# Minibinder mutations against 6,7-dimethyl-8-ribityllumazine synthase

The target was 6,7-dimethyl-8-ribityllumazine synthase from the Parcubacteria group.

Target sequence: MQIIEQEKRKIFDAGRLKVGIVVSRFNYEITEKLLGGALATLGEYNVQEKNIKVLTVAGSVETPFALQKLAKTKKYHCLVALGAVIKGETDHYTYVCKMAQEGVLRVMLDYSIPIGFGILMTETLEQARARAGSGGSAVSAALELTKIKV

Starting binder sequence: MDDEVLRAVLEEIQRRAGGRPPLKEAYEVIKRKMKEAGVPDDELEAYVQLFAVYRWRQGGVPNIEAFVARARQ

The two are predicted to dock like this:
């Protein structure tokens, strides 16, 4: 996750924040663990269970559409995208990753809503397994963005 | 040993607030009781994460047998 890392993110009270999560079913062994980390971290920030919405989509290509649906409601302070794309034998890995990355970025900027990016894009299944506990980092990033003031 | 610890944790959570204590409280019960039972610190978070998924899916305390079976993986 973080190359620099070792420094822990500062926990703050997010008890009034509403958070939407979109999690893909593809590679569910991995994405279930990402969701577990995300939900655990939301609890650490004191996000109330009634303020958490989880949508499930088939794969990471579908994720931007679901994020856009959530963003359009204007009910959420931030969103989190969770998924796992593992390189296959063909070029389609690159296109799936590009569609997901560009789509998530577009939703975030078009709707001015923070989106924590927790879609793993790895060469191997073992690399994805090693990072499957990192869903909380995407949550922390999203929550921290809600604190930006100008 | 792990099975008995997991069952005791889930049963305590089920007794609190009609089976649906606040997320933070539920997670603290898990961490405290498993640590008391000798579960290594690096495993505590994995159990919290698994519980969080099952609570989200089932809307409360997970089915005890299903959770124990999944946690043994």
């Amino acid at each position: 996750m973080q190359i620099i890392e070792q420094e822990k993110r500062k926990i703050f009270d997010a008890g009034r924040l509403k958070v939407g999560i979109v999690v893909s079913r593809f590679n569910y062994e991995i994405t279930e663990k990402l969701l577990g980390g995300a939900l655990a971290t939301l609890g650490e920030y004191n996000v109330q269970e009634k303020n958490i919405k989880v949508l499930t989509v088939a794969g990471s290509v579908e994720t931007p559409f679901a994020l856009q649906k959530l963003a359009k409601t204007k009910k959420y302070h931030c969103l989190v995208a969770l998924g796992a794309v593992i390189k296959g034998e063909t070029d389609h890995y690159t296109y799936v990753c590009k569609m997901a990355q560009e789509g998530v970025l577009r939703v975030m900027l078009d709707y001015s809503i923070p989106i924590g990016f927790g879609i793993l894009m790895t060469e191997t299944l073992e690399q994805a397994r090693a990072r499957a506990g990192s869903g909380g980092s995407a949550v922390s990033a999203a929550l921290e963005l809600t604190k930006i003031k100008v | 040993m792990d099975d008995e610890v997991l069952r005791a944790v889930l049963e305590e959570i089920q007794r609190r607030a009609g089976g649906r204590p606040p997320l933070k409280e539920a997670y603290e019960v898990i961490k405290r009781k498993m640590k008391e039972a000798g579960v290594p610190d690096d495993e505590l978070e994995a159990y919290v994460q698994l519980f969080a998924v099952y609570r989200w899916r089932q809307g409360g305390v997970p089915n005890i047998e299903a959770f124990v079976a999944r946690a043994r993986q």

All structures and changes in binding described here were computed, not measured.

## The acidic patch around target Glu44 and Glu49

R55K lowered predicted affinity relative to the starting binder, which remained the parent sequence. On binder helix 3, lysine kept arginine's salt bridge to target Glu49, but elsewhere binder Tyr27 lost its hydrogen bond to the target Leu39 backbone, and binder Lys31 its salt bridge to target Glu44. The shorter side chain may have shifted how the binder sat.

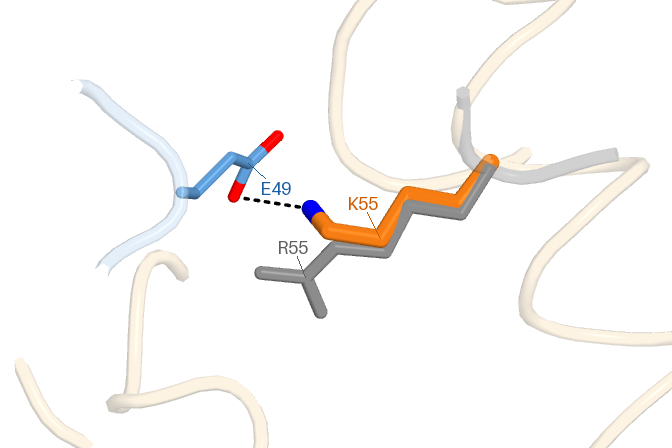
R55K beside target Glu49, with the old side chain gray, the new one orange and the target blue. Throughout, dashed lines are the polar contacts of just the one model drawn; only those that persist from model to model count as bonds in the text.

With R20Q and K24V, predicted affinity fell sharply, and no reliable complex was modelled. Binder loop residue Arg20 had paired with target Glu49, while Lys24 on helix 2 had only grazed target Gly43 and Glu44. Removing two positive charges beside an acidic surface was a plausible cause.

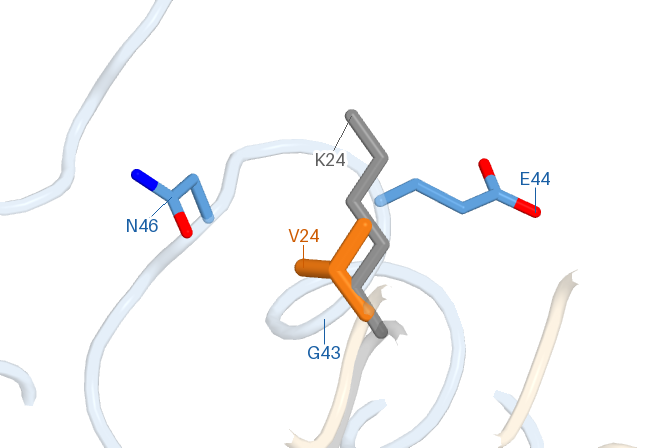
K24V with target Gly43, Glu44 and Asn46.

Combining Y27R with R55W also caused a large decrease in predicted affinity, leaving the binder's placement uncertain. Binder Tyr27 had lain against target Ala40 and Gly43, small residues that suit a flat ring. The mutant gave up both that ring and Arg55's salt bridge to target Glu49, so either loss could have been responsible.

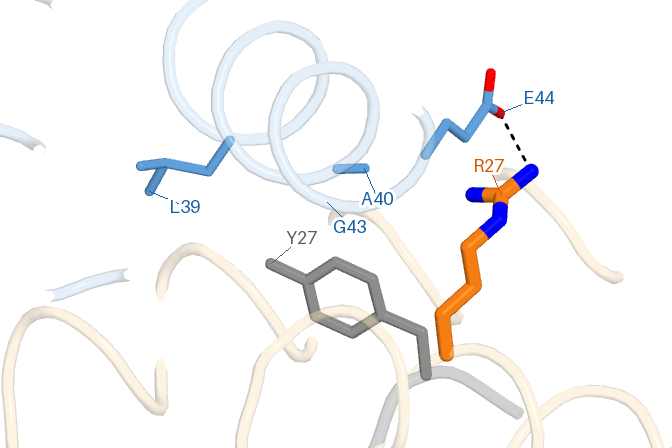
Y27R with target Leu39, Ala40, Gly43 and Glu44.

K31R increased predicted affinity and entered the parent sequence. This helix 2 position formed a salt bridge with target Glu44 both before and after, so the contacts alone did not explain the gain. Arginine's longer reach and broader charged group may have suited the pairing better.

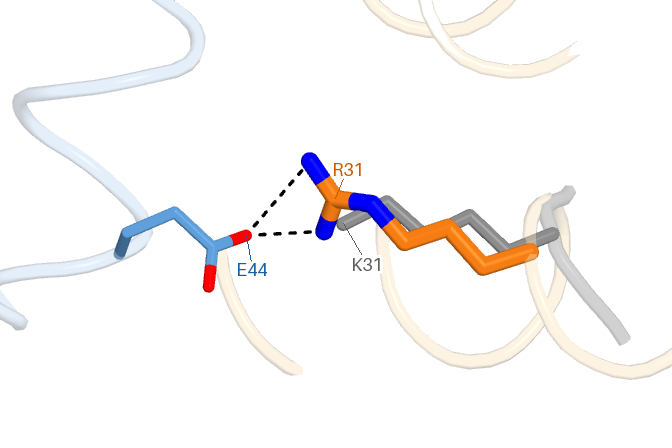
K31R with target Glu44.

## The helix face from target Gly36 to Gly43

Y27F with V29I left predicted affinity about level, and neither was kept. Without the hydroxyl, binder Phe27 could not hydrogen-bond to the target Leu39 backbone; it stayed against Ala40 but lost Gly43. Binder position 29 made no lasting target contact as valine or isoleucine.

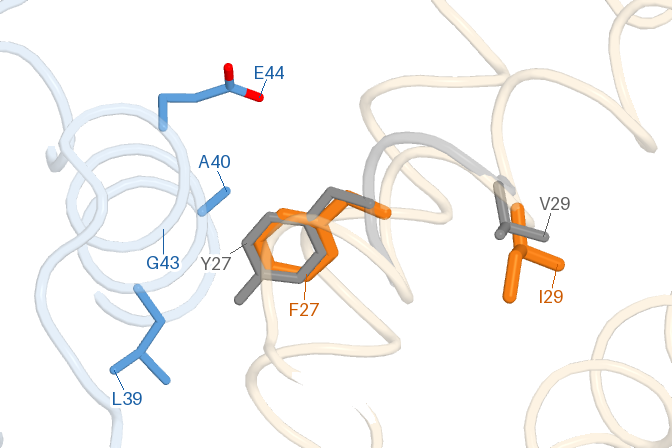
Y27F and V29I with target Leu39, Ala40, Gly43 and Glu44.

The K24E and A52Q mutant lost much of its predicted affinity and had no dependable bound model. Binder Lys24 had brushed target Gly43 and Glu44, where a glutamate could be repelled. Ala52 on binder helix 3 had rested on target Leu39, perhaps leaving too little room for a larger, polar glutamine.

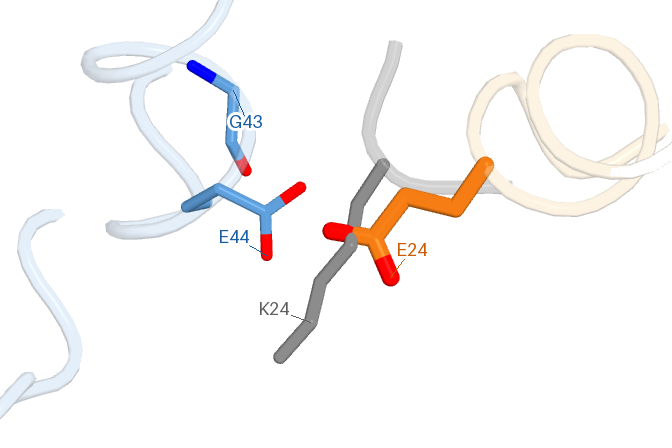
K24E overlaid on the parent's pose, with target Gly43 and Glu44.

Pairing K24S with Q49L sent predicted affinity steeply down, and the new contacts could not be established. Binder Gln49 on helix 3 had covered target Gly36 and Gly37, where exposed backbone may favor a side chain with a polar end. The loss of binder Lys24's charge near target Glu44 could also have contributed.

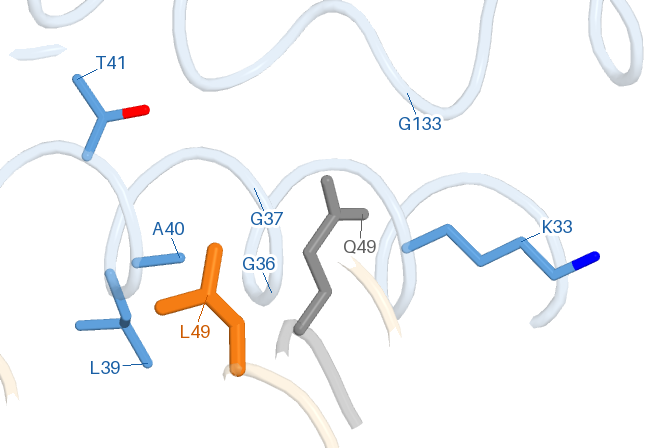
Q49L overlaid on the parent's pose, with target Lys33, Gly36, Gly37, Ala40 and neighbors.

Q49R alone made no appreciable difference to predicted affinity and was not adopted. Arginine still covered target Gly36 and Gly37 and also reached Gly133, while binder Tyr27 lost contact with target Gly43. The site apparently accommodated another long, polar side chain, with the gain and loss perhaps cancelling.

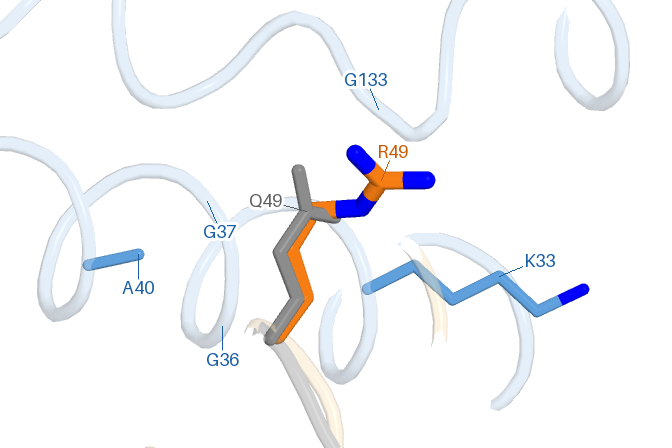
Q49R with target Lys33, Gly36, Gly37, Ala40 and Gly133.

Q49E together with R55E greatly decreased predicted affinity, and no convincing complex emerged. R55E put a negative charge where the binder had paired with target Glu49, and Q49E put another where it had covered the two target glycines. Repulsion was a likely factor, although the mutations' effects could not be separated.

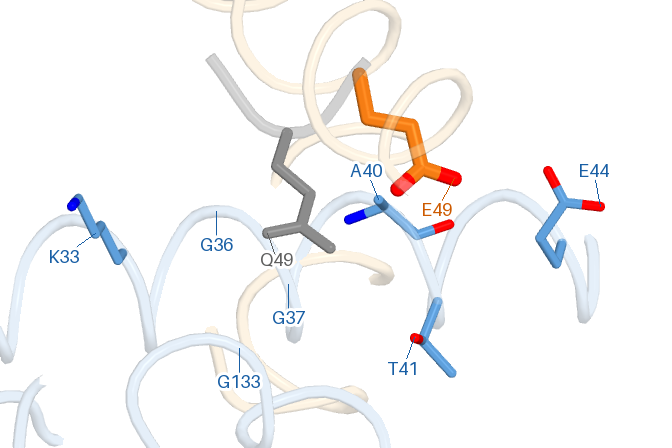
Q49E overlaid on the parent's pose, with target Lys33, Gly36, Gly37, Glu44 and neighbors.

For L23E with A52I, predicted affinity dropped far below the parent's, with no settled binding position. Leu23 on binder helix 2 had touched target Gly43 and Glu49, an unpromising setting for an acid. A branched isoleucine in place of binder Ala52 may also have crowded target Leu39.

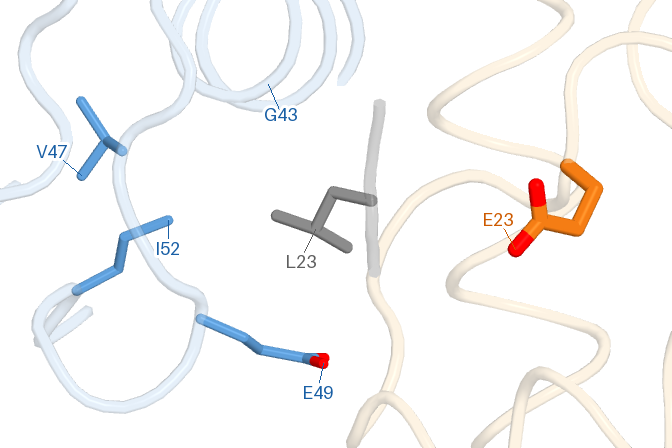
L23E overlaid on the parent's pose, with target Gly43, Val47, Glu49 and Ile52.

## The outer positions and flanking salt bridges

D3Y and K35R left predicted affinity essentially unchanged, and the parent sequence stayed as it was. These positions, on binder helices 1 and 2, had no persistent target contact before or after mutation, which fitted the neutral result.

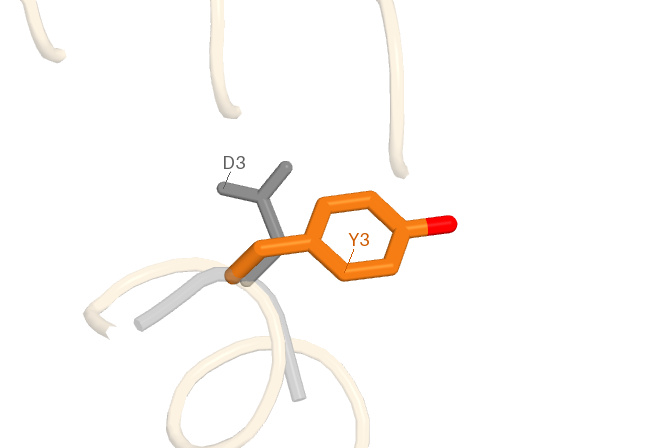
D3Y, with no target residue near enough to draw.

Q49L combined with R57Q produced a large fall in predicted affinity and no trustworthy bound structure. Arg57 on binder helix 3 had formed a salt bridge with target Glu32, which neutral glutamine could not replace. Leucine opposite target Gly36 and Gly37 was again a suspect, but it was not tested alone.

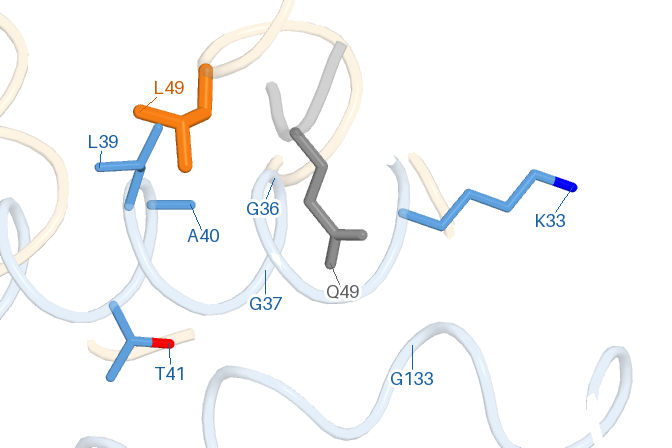
Q49L overlaid on the parent's pose, with target Lys33, Gly36, Gly37, Ala40 and neighbors.

After R31K and A71K, predicted affinity decreased. Binder Arg31's salt bridge to target Glu44 dwindled to a glancing contact with lysine, while position 71 on helix 4 made no stable contact in either form. Given the earlier gain from K31R alone, the reversion was the likelier cause.

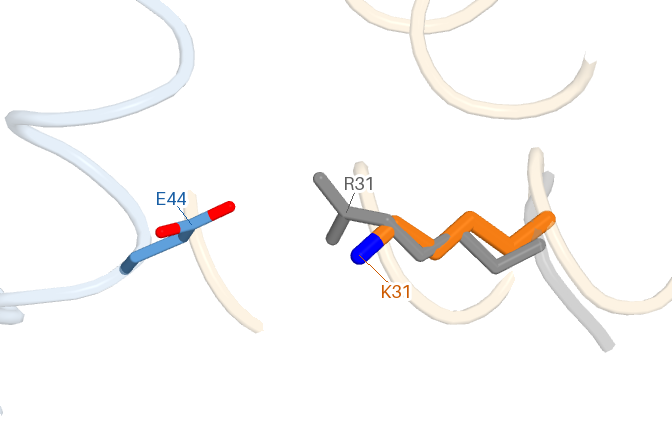
R31K with target Glu44.

R31L with R55Q cut predicted affinity severely, and the binder could not be placed reliably. The two arginines had paired with target Glu44 and Glu49, respectively. Neutral replacements could form neither salt bridge, which probably weakened the hold of both helices on the acidic patch.

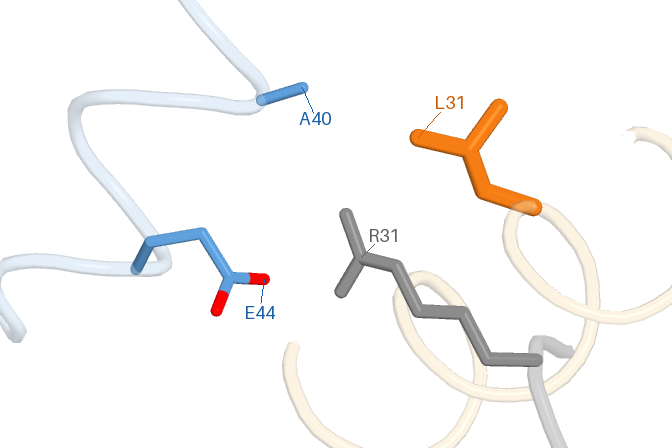
R31L overlaid on the parent's pose, with target Ala40 and Glu44.

## The aromatic contacts around target Leu39 and their polar neighbors

Y27F with Q58N raised predicted affinity, and both joined the parent sequence. Binder Phe27 lost tyrosine's hydrogen bond to the target Leu39 backbone but this time stayed against both Ala40 and Gly43. Position 58 on binder helix 3 had no consistent target contact either way. The hydrogen bond thus seemed dispensable, but the contacts did not explain the gain, and neither mutation could take sole credit.

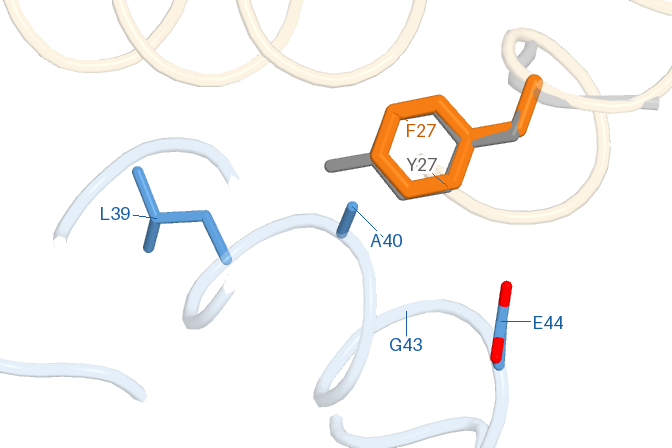
Y27F with target Leu39, Ala40, Gly43 and Glu44.

The R20M and R57I mutant showed a steep decrease in predicted affinity and no well-defined complex. Binder Arg20 had paired with target Glu49, and binder Arg57 had paired with target Glu32 while hydrogen-bonding to Tyr28. Hydrophobic side chains could supply none of these interactions, a likely reason for the decrease.

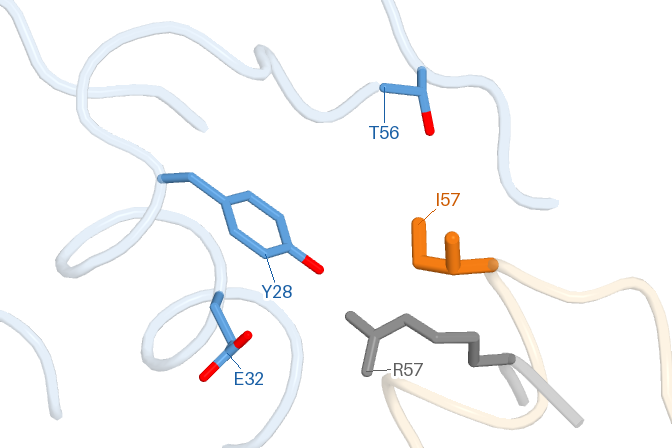
R57I with target Tyr28, Glu32 and Thr56.

Q49Y plus R55Q likewise reduced predicted affinity greatly, leaving the binding mode unresolved. A rigid tyrosine may have fitted poorly where binder Gln49 had met target Gly36 and Gly37. The mutant also lacked the charge that had paired binder Arg55 with target Glu49.

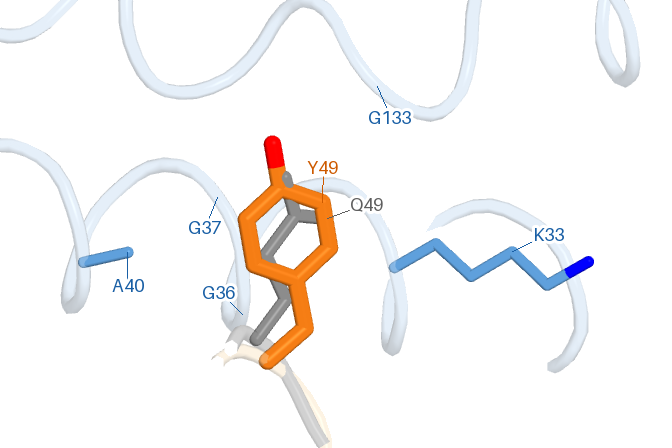
Q49Y with target Lys33, Gly36, Gly37, Ala40 and Gly133.

With A17L and W56F, predicted affinity increased, and both were kept. On binder helix 3, Trp56 had contacted target Leu35, Leu39 and Val54, whereas Phe56 met Leu39, Glu49 and Ile52. Binder Arg57 switched its hydrogen bond from target Tyr28 to Thr56, and binder Arg70 lost its salt bridge to target Glu32. The smaller ring may have let the helix settle differently. Position 17 on binder helix 1 made no lasting target contact, though an indirect contribution remained possible.

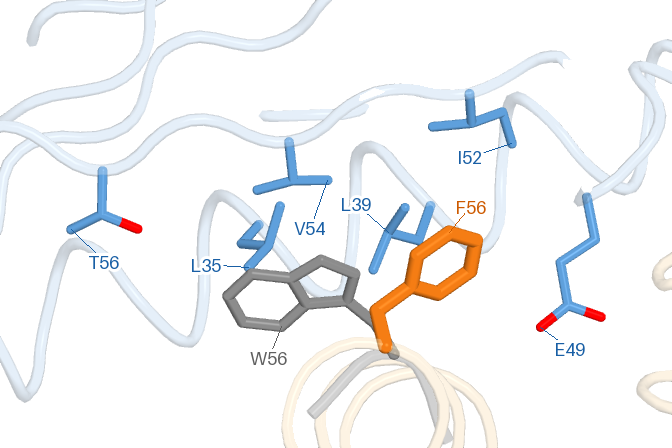
W56F with target Leu35, Leu39, Glu49, Ile52, Val54 and Thr56.

## The whole interface

The best design carried A17L, Y27F, K31R, W56F and Q58N. Its predicted affinity was far above that of the starting binder, and its interface was modelled with confidence.

Final binder sequence: MDDEVLRAVLEEIQRRLGGRPPLKEAFEVIRRKMKEAGVPDDELEAYVQLFAVYRFRNGGVPNIEAFVARARQ

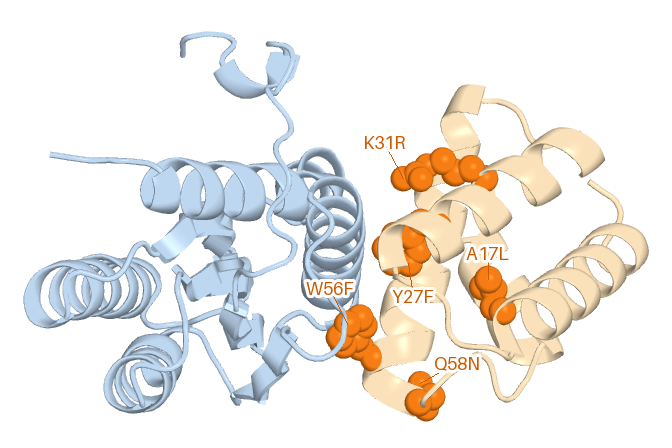
The final complex, with the target pale blue, the binder pale orange and the mutated side chains as orange spheres.

The predictions favored a nonpolar center on the binder: Phe27 over target Ala40 and Gly43, Ala52 and Phe56 around target Leu39, Val53 on target Leu35, and Leu23 against target Glu49. Opposite target Gly36 and Gly37, binder position 49 accepted the flexible, polar glutamine or arginine.

Around that center, they favored binder arginines facing target acids: Arg55 at Glu49, Arg57 at Glu32 and Arg31 near Glu44. Arginine outperformed lysine at positions 31 and 55, although the salt bridges of Arg31 and Arg20 were not among the final model's contacts.

The changes to avoid were inferred from double mutants, so individual blame remained uncertain. Predicted affinity fell sharply in every mutant that removed a positive charge at binder position 20, 24, 31, 55 or 57, added an acid facing the acidic patch, enlarged Ala52, or put leucine, tyrosine or glutamate at binder position 49.